# Reading the interface between a minibinder and 3-dehydroquinate dehydratase

Let's begin with the surface our binder covers. On the bacterial enzyme 3-dehydroquinate dehydratase, it consists of an exposed strand edge, the helices on either side and the loops that join them.

Here is the target: MNLLIIQGPNLNLLGKKSSQAGECITLDKINKALRLLVRNQNINLKFLQTHKIERVITSLQRNRNWADGILIAPMAWAKFEYVLKETLQLIKLPVVEIFFNEVFFMGTRKKDSMLTETCIDSIEGLPEEVFTDGINRLIHHIQKSV

And here is our starting minibinder, 67 residues long: GVDLDALFDEAAAAPSGQAVIPVRDPDTHLAQLVRLAAEREAETDYEFEVAFNGAEGEIILSAYPRQ

Predicted starting complex, target first:
């Protein structure tokens, strides 16, 4: 099973956002949690964090036949980037989108996402919880399809 | 120990376009490589992909010449 993990703009600064709220949540800790979750399983994770929409479009196209599913934290792109929506519709892979709430809010709220109709699920919550819940929902969906 | 910046040069120079990192602590190296990939793409004519193979516990760094 091959999963593409797309991490949108400013997620590399989650540690700064988190520390301003008196917490110590970072993208590094999230990525560690995802690797531990799939360790010793036949699951490959491919990570991309970028602020460049064209880089994500290239990755989605390059990996469309390799990936079995996509976990995306689209951030502000969920409100503005129609090319991302169209690309996800065209490649027709299972997608789970995630958003942050509370003191960790960044980018777009779930309710304002234009990507939701292209996704099998859409989750909003605390950063590590939505990433781990999101990847589990994606894995479960792919496993049921076999 | 591992010189993470040298791995990007290794992947770019390799005929396969890849460097495989056998890691004792894959959690530390993968997180750092994901951050460094974005920085190195800004400085080079390469796009980098960082993958974790769950079955083998290996990190695979791939380099693609930018078209």
């Amino acid at each position: 099973m091959n999963l593409l993990i797309i991490q949108g703009p400013n997620l590399n600064l989650l540690g700064k956002k988190s520390s301003q709220a008196g917490e110590c949540i970072t993208l590094d800790k999230i990525n560690k949690a995802l690797r531990l979750l799939v360790r010793n399983q036949n699951i490959n994770l491919k990570f991309l964090q970028t602020h460049k929409i064209e880089r994500v479009i290239t990755s989605l196209q390059r990996n469309r036949n390799w990936a079995d599913g996509i976990l995306i934290a689209p951030m502000a792109w969920a409100k503005f980037e129609y090319v991302l929506k169209e690309t996800l519709q065209l490649i027709k892979l299972p997608v789970v989108e995630i958003f942050f709430n509370e003191v960790f809010f960044m980018g777009t709220r779930k309710k304002d996402s234009m990507l939701t109709e292209t996704c099998i699920d859409s989750i909003e919550g605390l950063p590590e919880e939505v990433f781990t819940d999101g990847i589990n929902r994606l894995i479960h969906h792919i496993q049921k399809s076999v | 120990g591992v010189d993470l910046d040298a791995l990007f040069d290794e992947a770019a120079a390799a005929p396969s376009g890849q460097a495989v990192i056998p890691v004792r602590d894959p959690d530390t190296h993968l997180a750092q490589l994901v951050r460094l990939a974005a920085e190195r793409e800004a400085e080079t004519d390469y796009e980098f992909e960082v993958a974790f193979n769950g079955a083998e516990g290996e990190i695979i760094l791939s380099a693609y010449p930018r078209q």

The binder's second strand pairs with that edge, while its second helix lies against the target alongside. Every structure and outcome here is a model's prediction, and none is an experimental measurement. We compare each candidate with the current lead, which at first is the starting design.

## 1. F52M

Binder Phe52, on the second strand, rests against target Arg35 and Val38 and pairs its backbone with target Leu45. As a result of F52M, predicted affinity decreases. Methionine keeps the backbone bond but loses target Val38, so a ring probably fills this space better than a flexible chain. We keep phenylalanine.

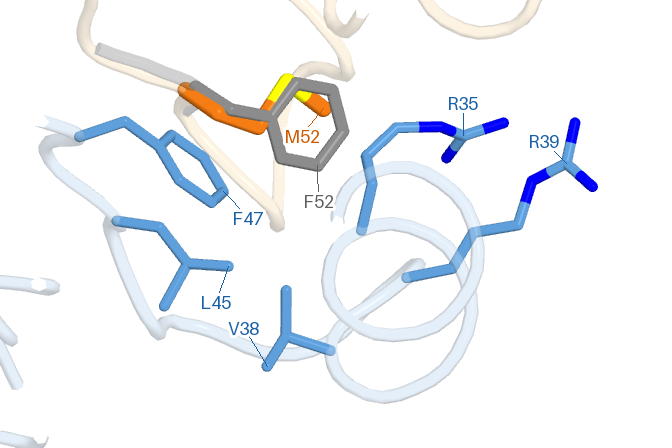
F52M, with the old side chain gray, the new one orange, and target Arg35, Val38 and Leu45 blue. Only one of the repeated predictions is pictured each time, with dashes for its possible hydrogen bonds; the text goes by what most predictions agree on, which may be fewer bonds.

## 2. Y64F

Binder Tyr64, on the third strand, leans on target Arg62. In the model, Y64F seems not to matter for binding. Phenylalanine makes the same contact, suggesting that the hydroxyl contributes little. Binder Asp27 slips off target Lys32 at no evident cost, and the lead stands.

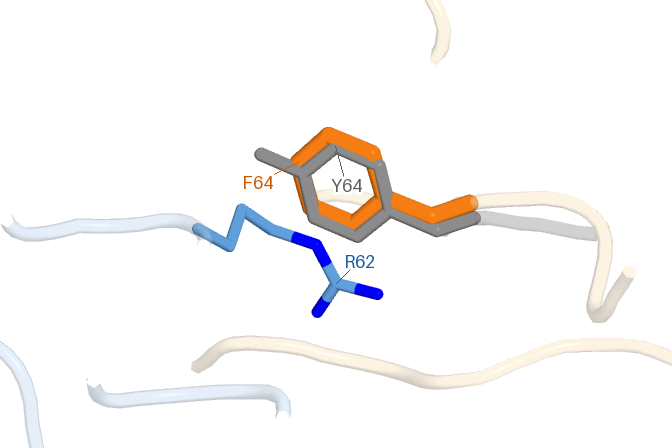
Y64F beside target Arg62.

## 3. A51F+Y64F

Now we pair that substitution with one at binder Ala51, a strand residue touching target Lys46. With A51F+Y64F, the binder's computed affinity for the target falls. Phe51 reaches target Asn44, Lys46 and Trp66, yet the extra contact brings no benefit. Since Y64F alone is neutral, I suspect the bulk at position 51. We take neither substitution.

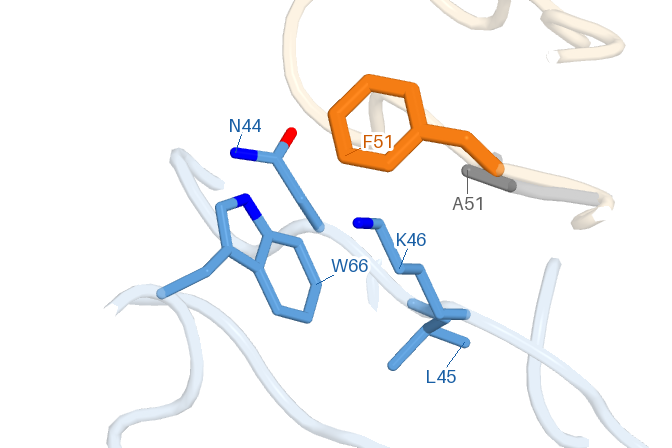
A51F among target Asn44, Leu45, Lys46 and Trp66.

## 4. F52Y

A change is made to the binder ring that meets target Arg35 and Val38: F52Y. The predicted outcome for binding is no change. Tyrosine preserves both contacts and the backbone bond to target Leu45, which fits the idea that the ring is what counts. The lead keeps Phe52.

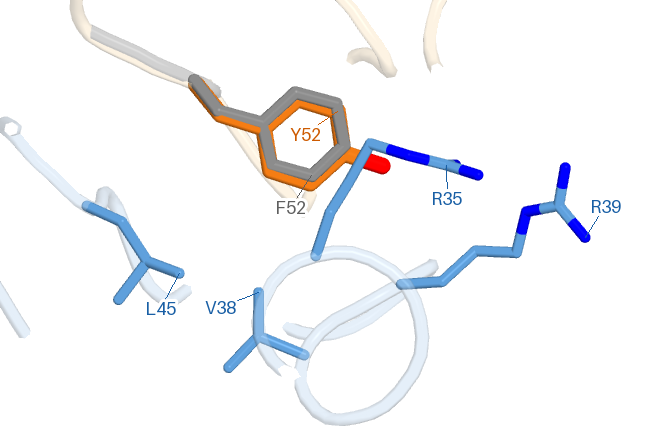
F52Y with target Arg35, Val38, Arg39 and Leu45.

## 5. L30Y+A55H

Binder Leu30 sits on the helix against target Arg35 and Phe47, while binder Ala55, in a loop, shares a backbone bond with target Gln41. Under L30Y+A55H, the interface is expected to become neither stronger nor weaker.

Both new residues retain those contacts. Binder Val50 loses its backbone bond to target Phe47, perhaps offset by new links from binder Glu47 and Glu49 to target Arg55 and Ser59. The lead is unchanged.

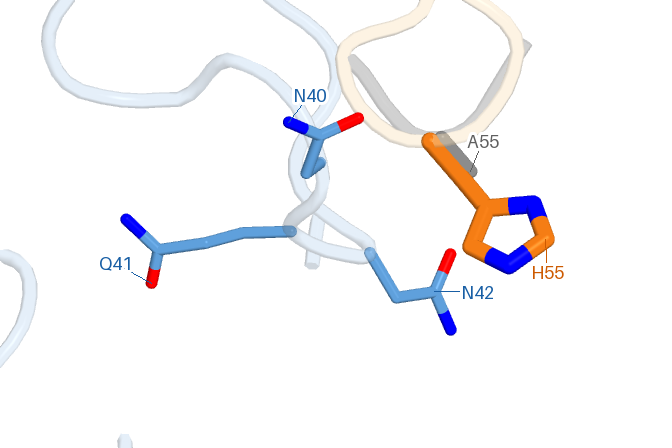
A55H near target Asn40, Gln41 and Asn42.

## 6. A31E+E47D

On the binder's helix, Ala31 touches target Asp28. On its strand, Glu47 lies against target Arg55 and forms a salt bridge with target Arg62. As a result of A31E+E47D, predicted affinity increases, and this becomes the current lead.

The shorter Asp47 bridges both arginines, and binder Phe52 and Gly54 gain contacts with target Arg39. Glu31 touches target Leu27 and Asp28, despite sharing the latter's charge. Better charge pairing at position 47 is plausible, but we cannot separate the two substitutions.

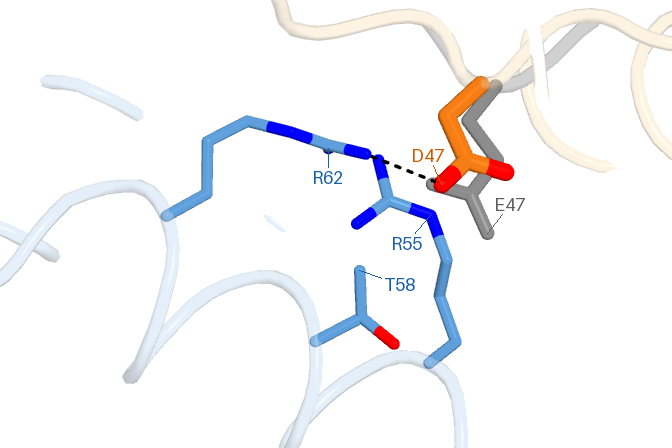
E47D with target Arg55, Thr58 and Arg62.

## 7. E49K

Binder Glu49, in mid-strand, forms salt bridges with target Lys46 and Arg62 and a hydrogen bond with target Asn63. E49K seems to hurt predicted binding severely. The model cannot place this candidate reliably, so we have no new contacts to inspect. A positive charge between two positive neighbours probably turns attraction into repulsion. Glutamate stays.

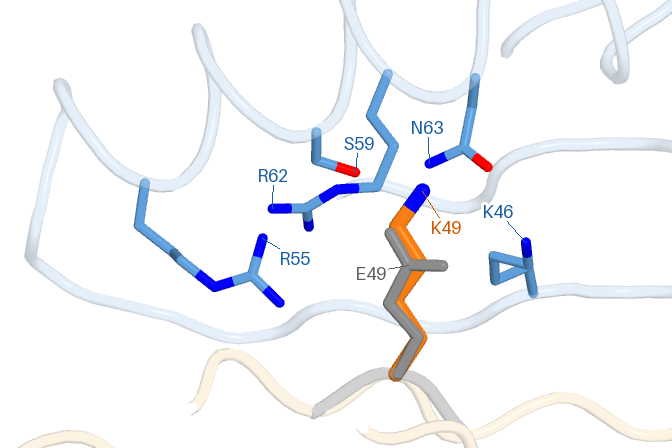
E49K laid onto the earlier design's pose, with target Lys46, Arg62 and Asn63.

## 8. F52Q+G57Y

Binder Phe52 now contacts target Arg35, Val38 and Arg39, and binder Gly57, on the third strand, just grazes that last arginine. With F52Q+G57Y, modelled affinity falls sharply, and no dependable binding geometry emerges. Losing the ring would fit what we see with methionine, although a bulky residue at 57 could also be responsible. We leave both behind.

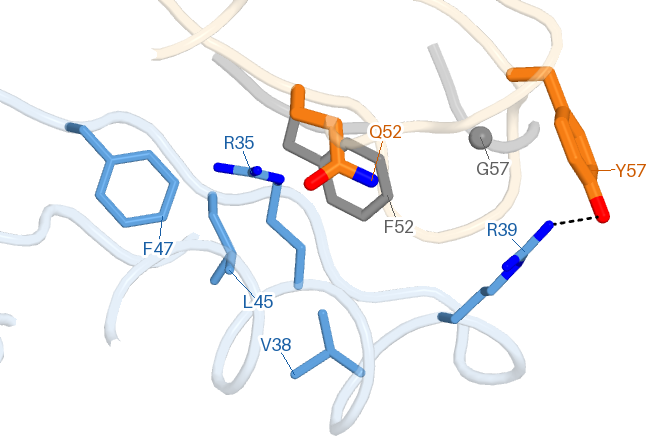
F52Q+G57Y with target Arg35, Val38 and Arg39.

## 9. G54T+Y64Q

Binder Gly54, in the loop after the second strand, bonds through its backbone to target Arg39, Asn40 and Ile43. We change it along with binder Tyr64, the neighbour of target Arg62. The predicted outcome of G54T+Y64Q is a decline in binding, so the lead stands.

Gln64 hydrogen-bonds to that arginine. Thr54 presses against target Val38, Arg39 and Ile43, but its backbone now bonds to target Asn44, and binder Ala55 lets go of target Gln41. A side chain here may reshape the loop.

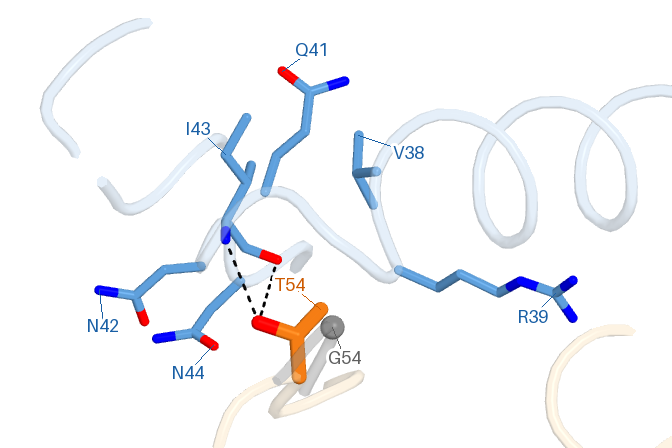
G54T among target Val38, Arg39, Ile43 and Asn44.

## 10. N53H+G54R

This candidate replaces the same backbone-bonded glycine together with binder Asn53, which only brushes target Ile43 and Asn44. Under N53H+G54R, the interface is predicted to become weaker.

His53 meets target Asn44 and Arg54 meets target Arg39, but the loop's original backbone bonds disappear, and binder Phe52 comes away from target Val38 and Arg39. Disturbing the loop may unseat the nearby ring. Neither substitution goes forward.

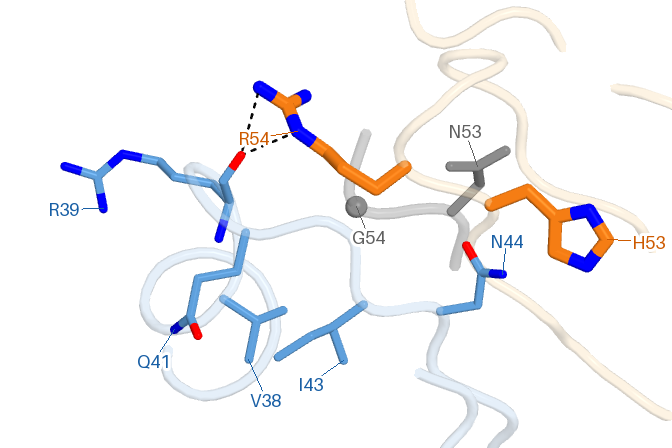
N53H+G54R with target Val38, Arg39, Ile43 and Asn44.

## 11. F48D+A51T

Back on the binder's strand, Phe48 bonds to target Arg55 through its backbone, and Ala51 touches target Lys46. As a result of F48D+A51T, computed affinity increases, and we carry both forward.

Asp48 keeps the backbone bond, while Thr51 makes only glancing contact. Farther off, binder Asp25 and Thr28 engage target Arg35, and binder Glu31 reaches target Lys32. The local contacts don't explain the gain. An acid may suit this positive surface, or threonine may steady the strand.

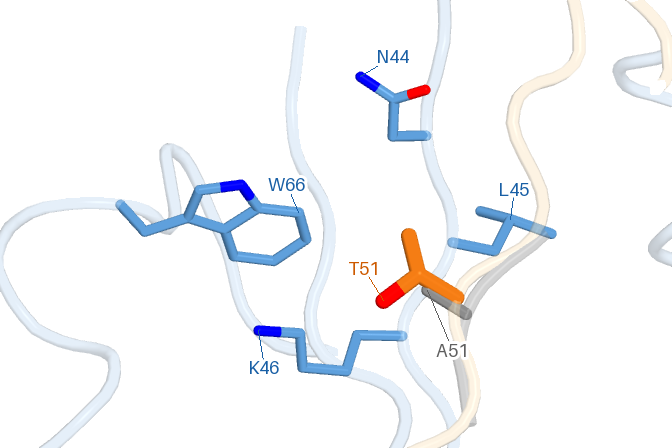
A51T near target Asn44, Leu45, Lys46 and Trp66.

## 12. A38P

Binder Ala38 lies within the second helix, scarcely reaching target Gln49. In the prediction, A38P seems to hurt binding badly, leaving no trustworthy placement. Proline lacks the backbone hydrogen that a helix needs, so the damage is probably to the binder's own fold. We keep alanine.

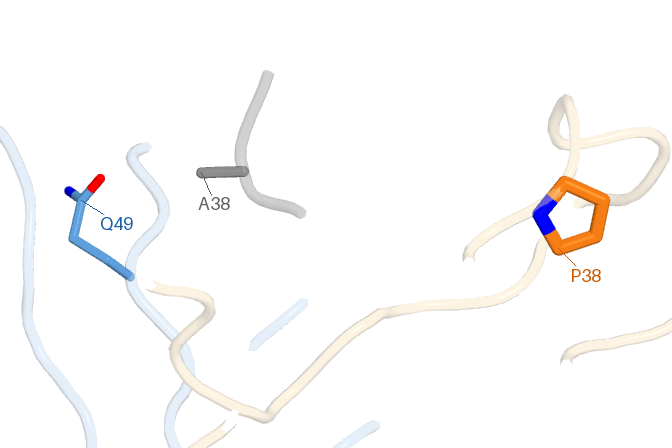
A38P laid onto the earlier design's pose, beside target Gln49.

## 13. G54Q+Y64E

We return to binder Gly54, with its backbone bonds to target Arg39, Asn40 and Ile43, and binder Tyr64, against target Arg62. With G54Q+Y64E, expected affinity falls steeply, and the lead stands.

Gln54 touches target Arg39 but trades those bonds for one to target Asn44. Glu64 contacts target Arg62 without a salt bridge, and binder Asp47 loses its own bridge there. Either site could contribute to the drop.

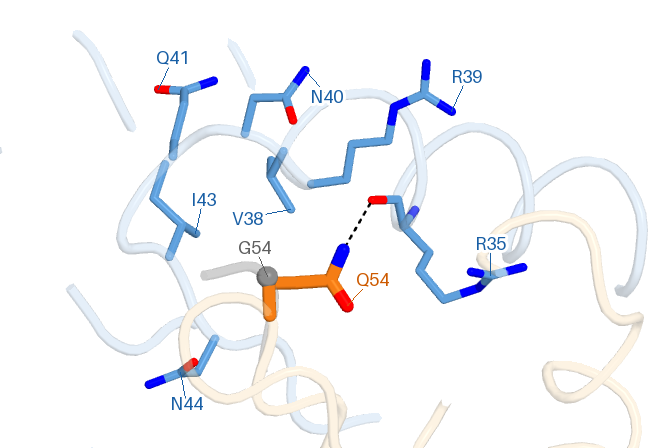
G54Q with target Arg39, Asn40, Ile43 and Asn44.

## 14. N53H+G54N

In the current lead, Asn53 rests on target Asn44, and Gly54 holds the adjoining target loop. We change the binder by N53H+G54N, and the predicted outcome for binding is a large decline. The complex is too uncertain to read contacts from. Glycine's small size and backbone freedom look important, though it is never replaced alone. We keep both original residues.

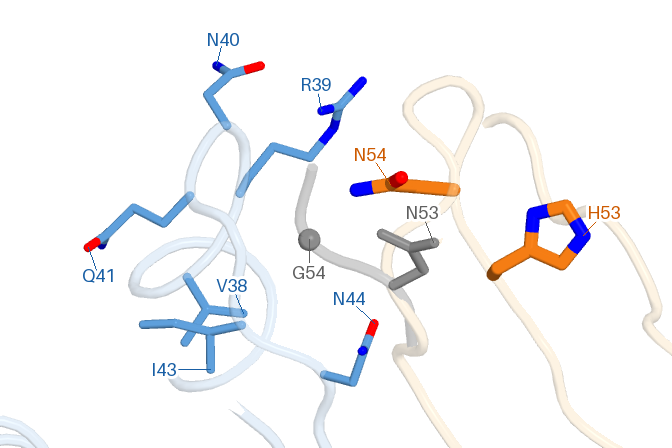
N53H+G54N laid onto the earlier design's pose, with target Arg39, Asn40, Ile43 and Asn44.

## 15. P26D

Binder Pro26, in the loop before the second helix, has no lasting contact with the target. Under P26D, the modelled interface becomes much stronger, and we have a new lead.

Asp26 itself only skims target Lys32, so consider its neighbours. Binder Arg24 gains a backbone bond to target Arg35. Binder Asp25 settles against target Leu36 and moves its salt bridge from target Arg35 to Arg39, while binder Thr28 and Asn53 lose contacts. Removing proline may let the loop fit better, and the negative charge may help too.

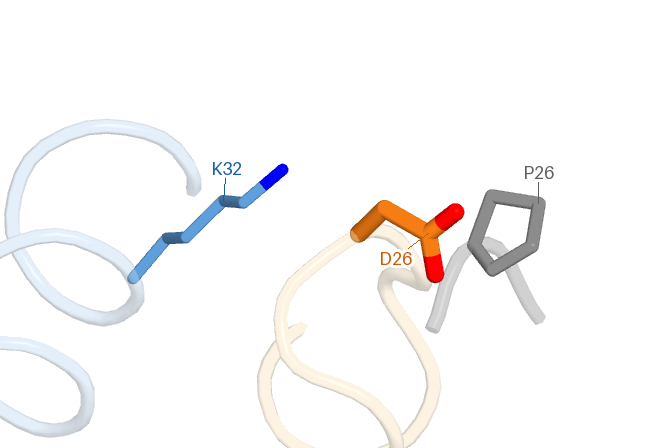
P26D near target Lys32.

## 16. D25N+R66Q

Binder Asp25 makes that bridge to target Arg39, while binder Arg66, in the tail, sits near the like charges of target Lys52 and Arg55. As a result of D25N+R66Q, predicted affinity holds.

Asn25 keeps a hydrogen bond to target Arg39, and Gln66 makes no stable contact. Perhaps the hydrogen bond suffices, or reduced repulsion offsets the lost bridge. The lead stays as it is.

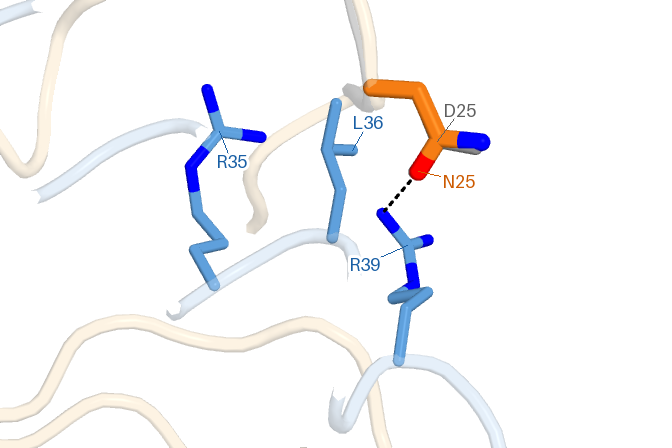
D25N with target Arg35, Leu36 and Arg39.

## 17. D25E+E31T

Binder Asp25 engages target Arg35, Leu36 and Arg39. Binder Glu31 now lies against target Asp28, Asn31 and Lys32 and bridges to target Arg35. D25E+E31T seems to hurt computed binding greatly, so we take neither.

Thr31 hydrogen-bonds to target Asp28 and Asn31, but Glu25 hardly reaches the target. Both positions lose their salt bridges, and binder Arg24 and Asp27 lose backbone bonds to target Arg35. The whole region appears to loosen, and either substitution could be the cause.

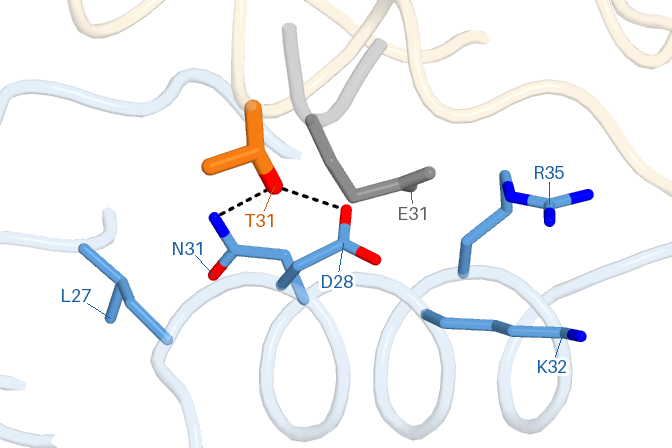
E31T with target Asp28, Asn31, Lys32 and Arg35.

## 18. E56I

Binder Glu56, a loop residue, makes only faint contact with target Arg39. With E56I, predicted affinity stays where it was. Isoleucine is just as peripheral, which probably explains the tolerance, even though binder Phe52 loses touch with that arginine. We retain glutamate.

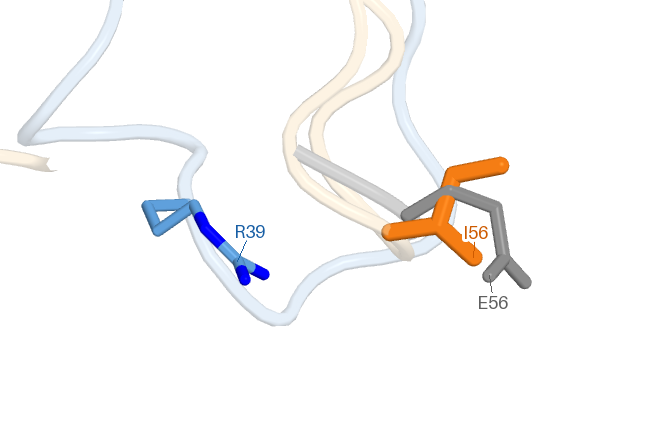
E56I beside target Arg39.

## 19. D48Y+F52Y

Binder Asp48 holds target Arg55 through its backbone, and binder Phe52 lies against target Arg35, Val38 and Arg39. We make the change D48Y+F52Y, and the modelled outcome is no difference in binding.

Tyr48 keeps the backbone bond, suggesting that an acid is not essential there. Tyr52 keeps target Arg35 and Val38 but gives up Arg39. Small gains and losses elsewhere may cancel, and the lead stands.

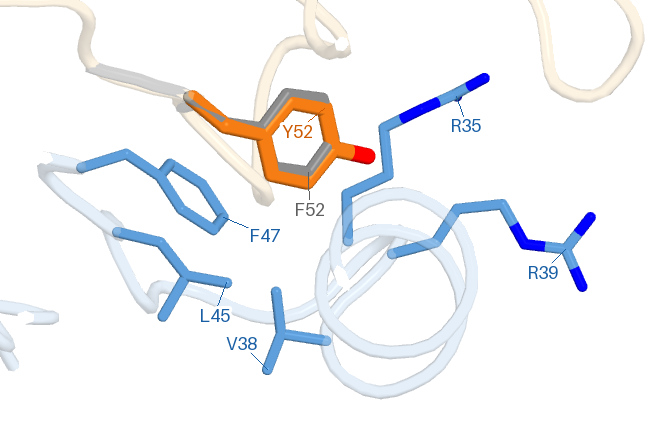
F52Y among target Arg35, Val38, Arg39, Leu45 and Phe47.

## What this target wants from a binder

The best design overall is candidate 15, carrying P26D+A31E+E47D+F48D+A51T. It is predicted to bind far better than the start, with a confidently modelled interface.

Here is its sequence: GVDLDALFDEAAAAPSGQAVIPVRDDDTHLEQLVRLAAEREAETDYDDEVTFNGAEGEIILSAYPRQ

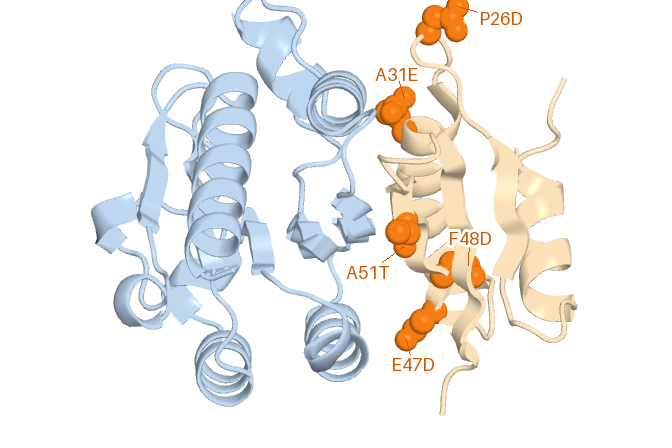
The whole final complex, with the target pale blue, the binder pale orange and the side chains that differ from the start as orange spheres.

So what should you take home? The predictions favor a binder strand that pairs with target Leu45 and Phe47 and offers acids to the surrounding positive charges. Binder Glu49 meets target Lys46 and Arg62, binder Asp47 meets target Arg55 and Arg62, and binder Glu41 adds a bridge from the helix to target Arg55.

They also favor an aromatic ring, phenylalanine or tyrosine, at binder position 52, a small residue at 51, and glycine at 54, where the backbone does the bonding. Binder Leu30 and Val34 cover target Phe47. Facing target Lys32, Arg35 and Arg39, the preferred arrangement has a short aspartate or asparagine at binder position 25, aspartate in place of proline at 26, and glutamate at 31, although only position 26 is tested alone. Binder positions 48, 55 and 56 appear more forgiving, and either ring serves at 64.

Finally, the predictions argue against a positive charge at binder position 49, a large ring at 51, losing the ring at 52, a side chain at 54, and proline within the second helix.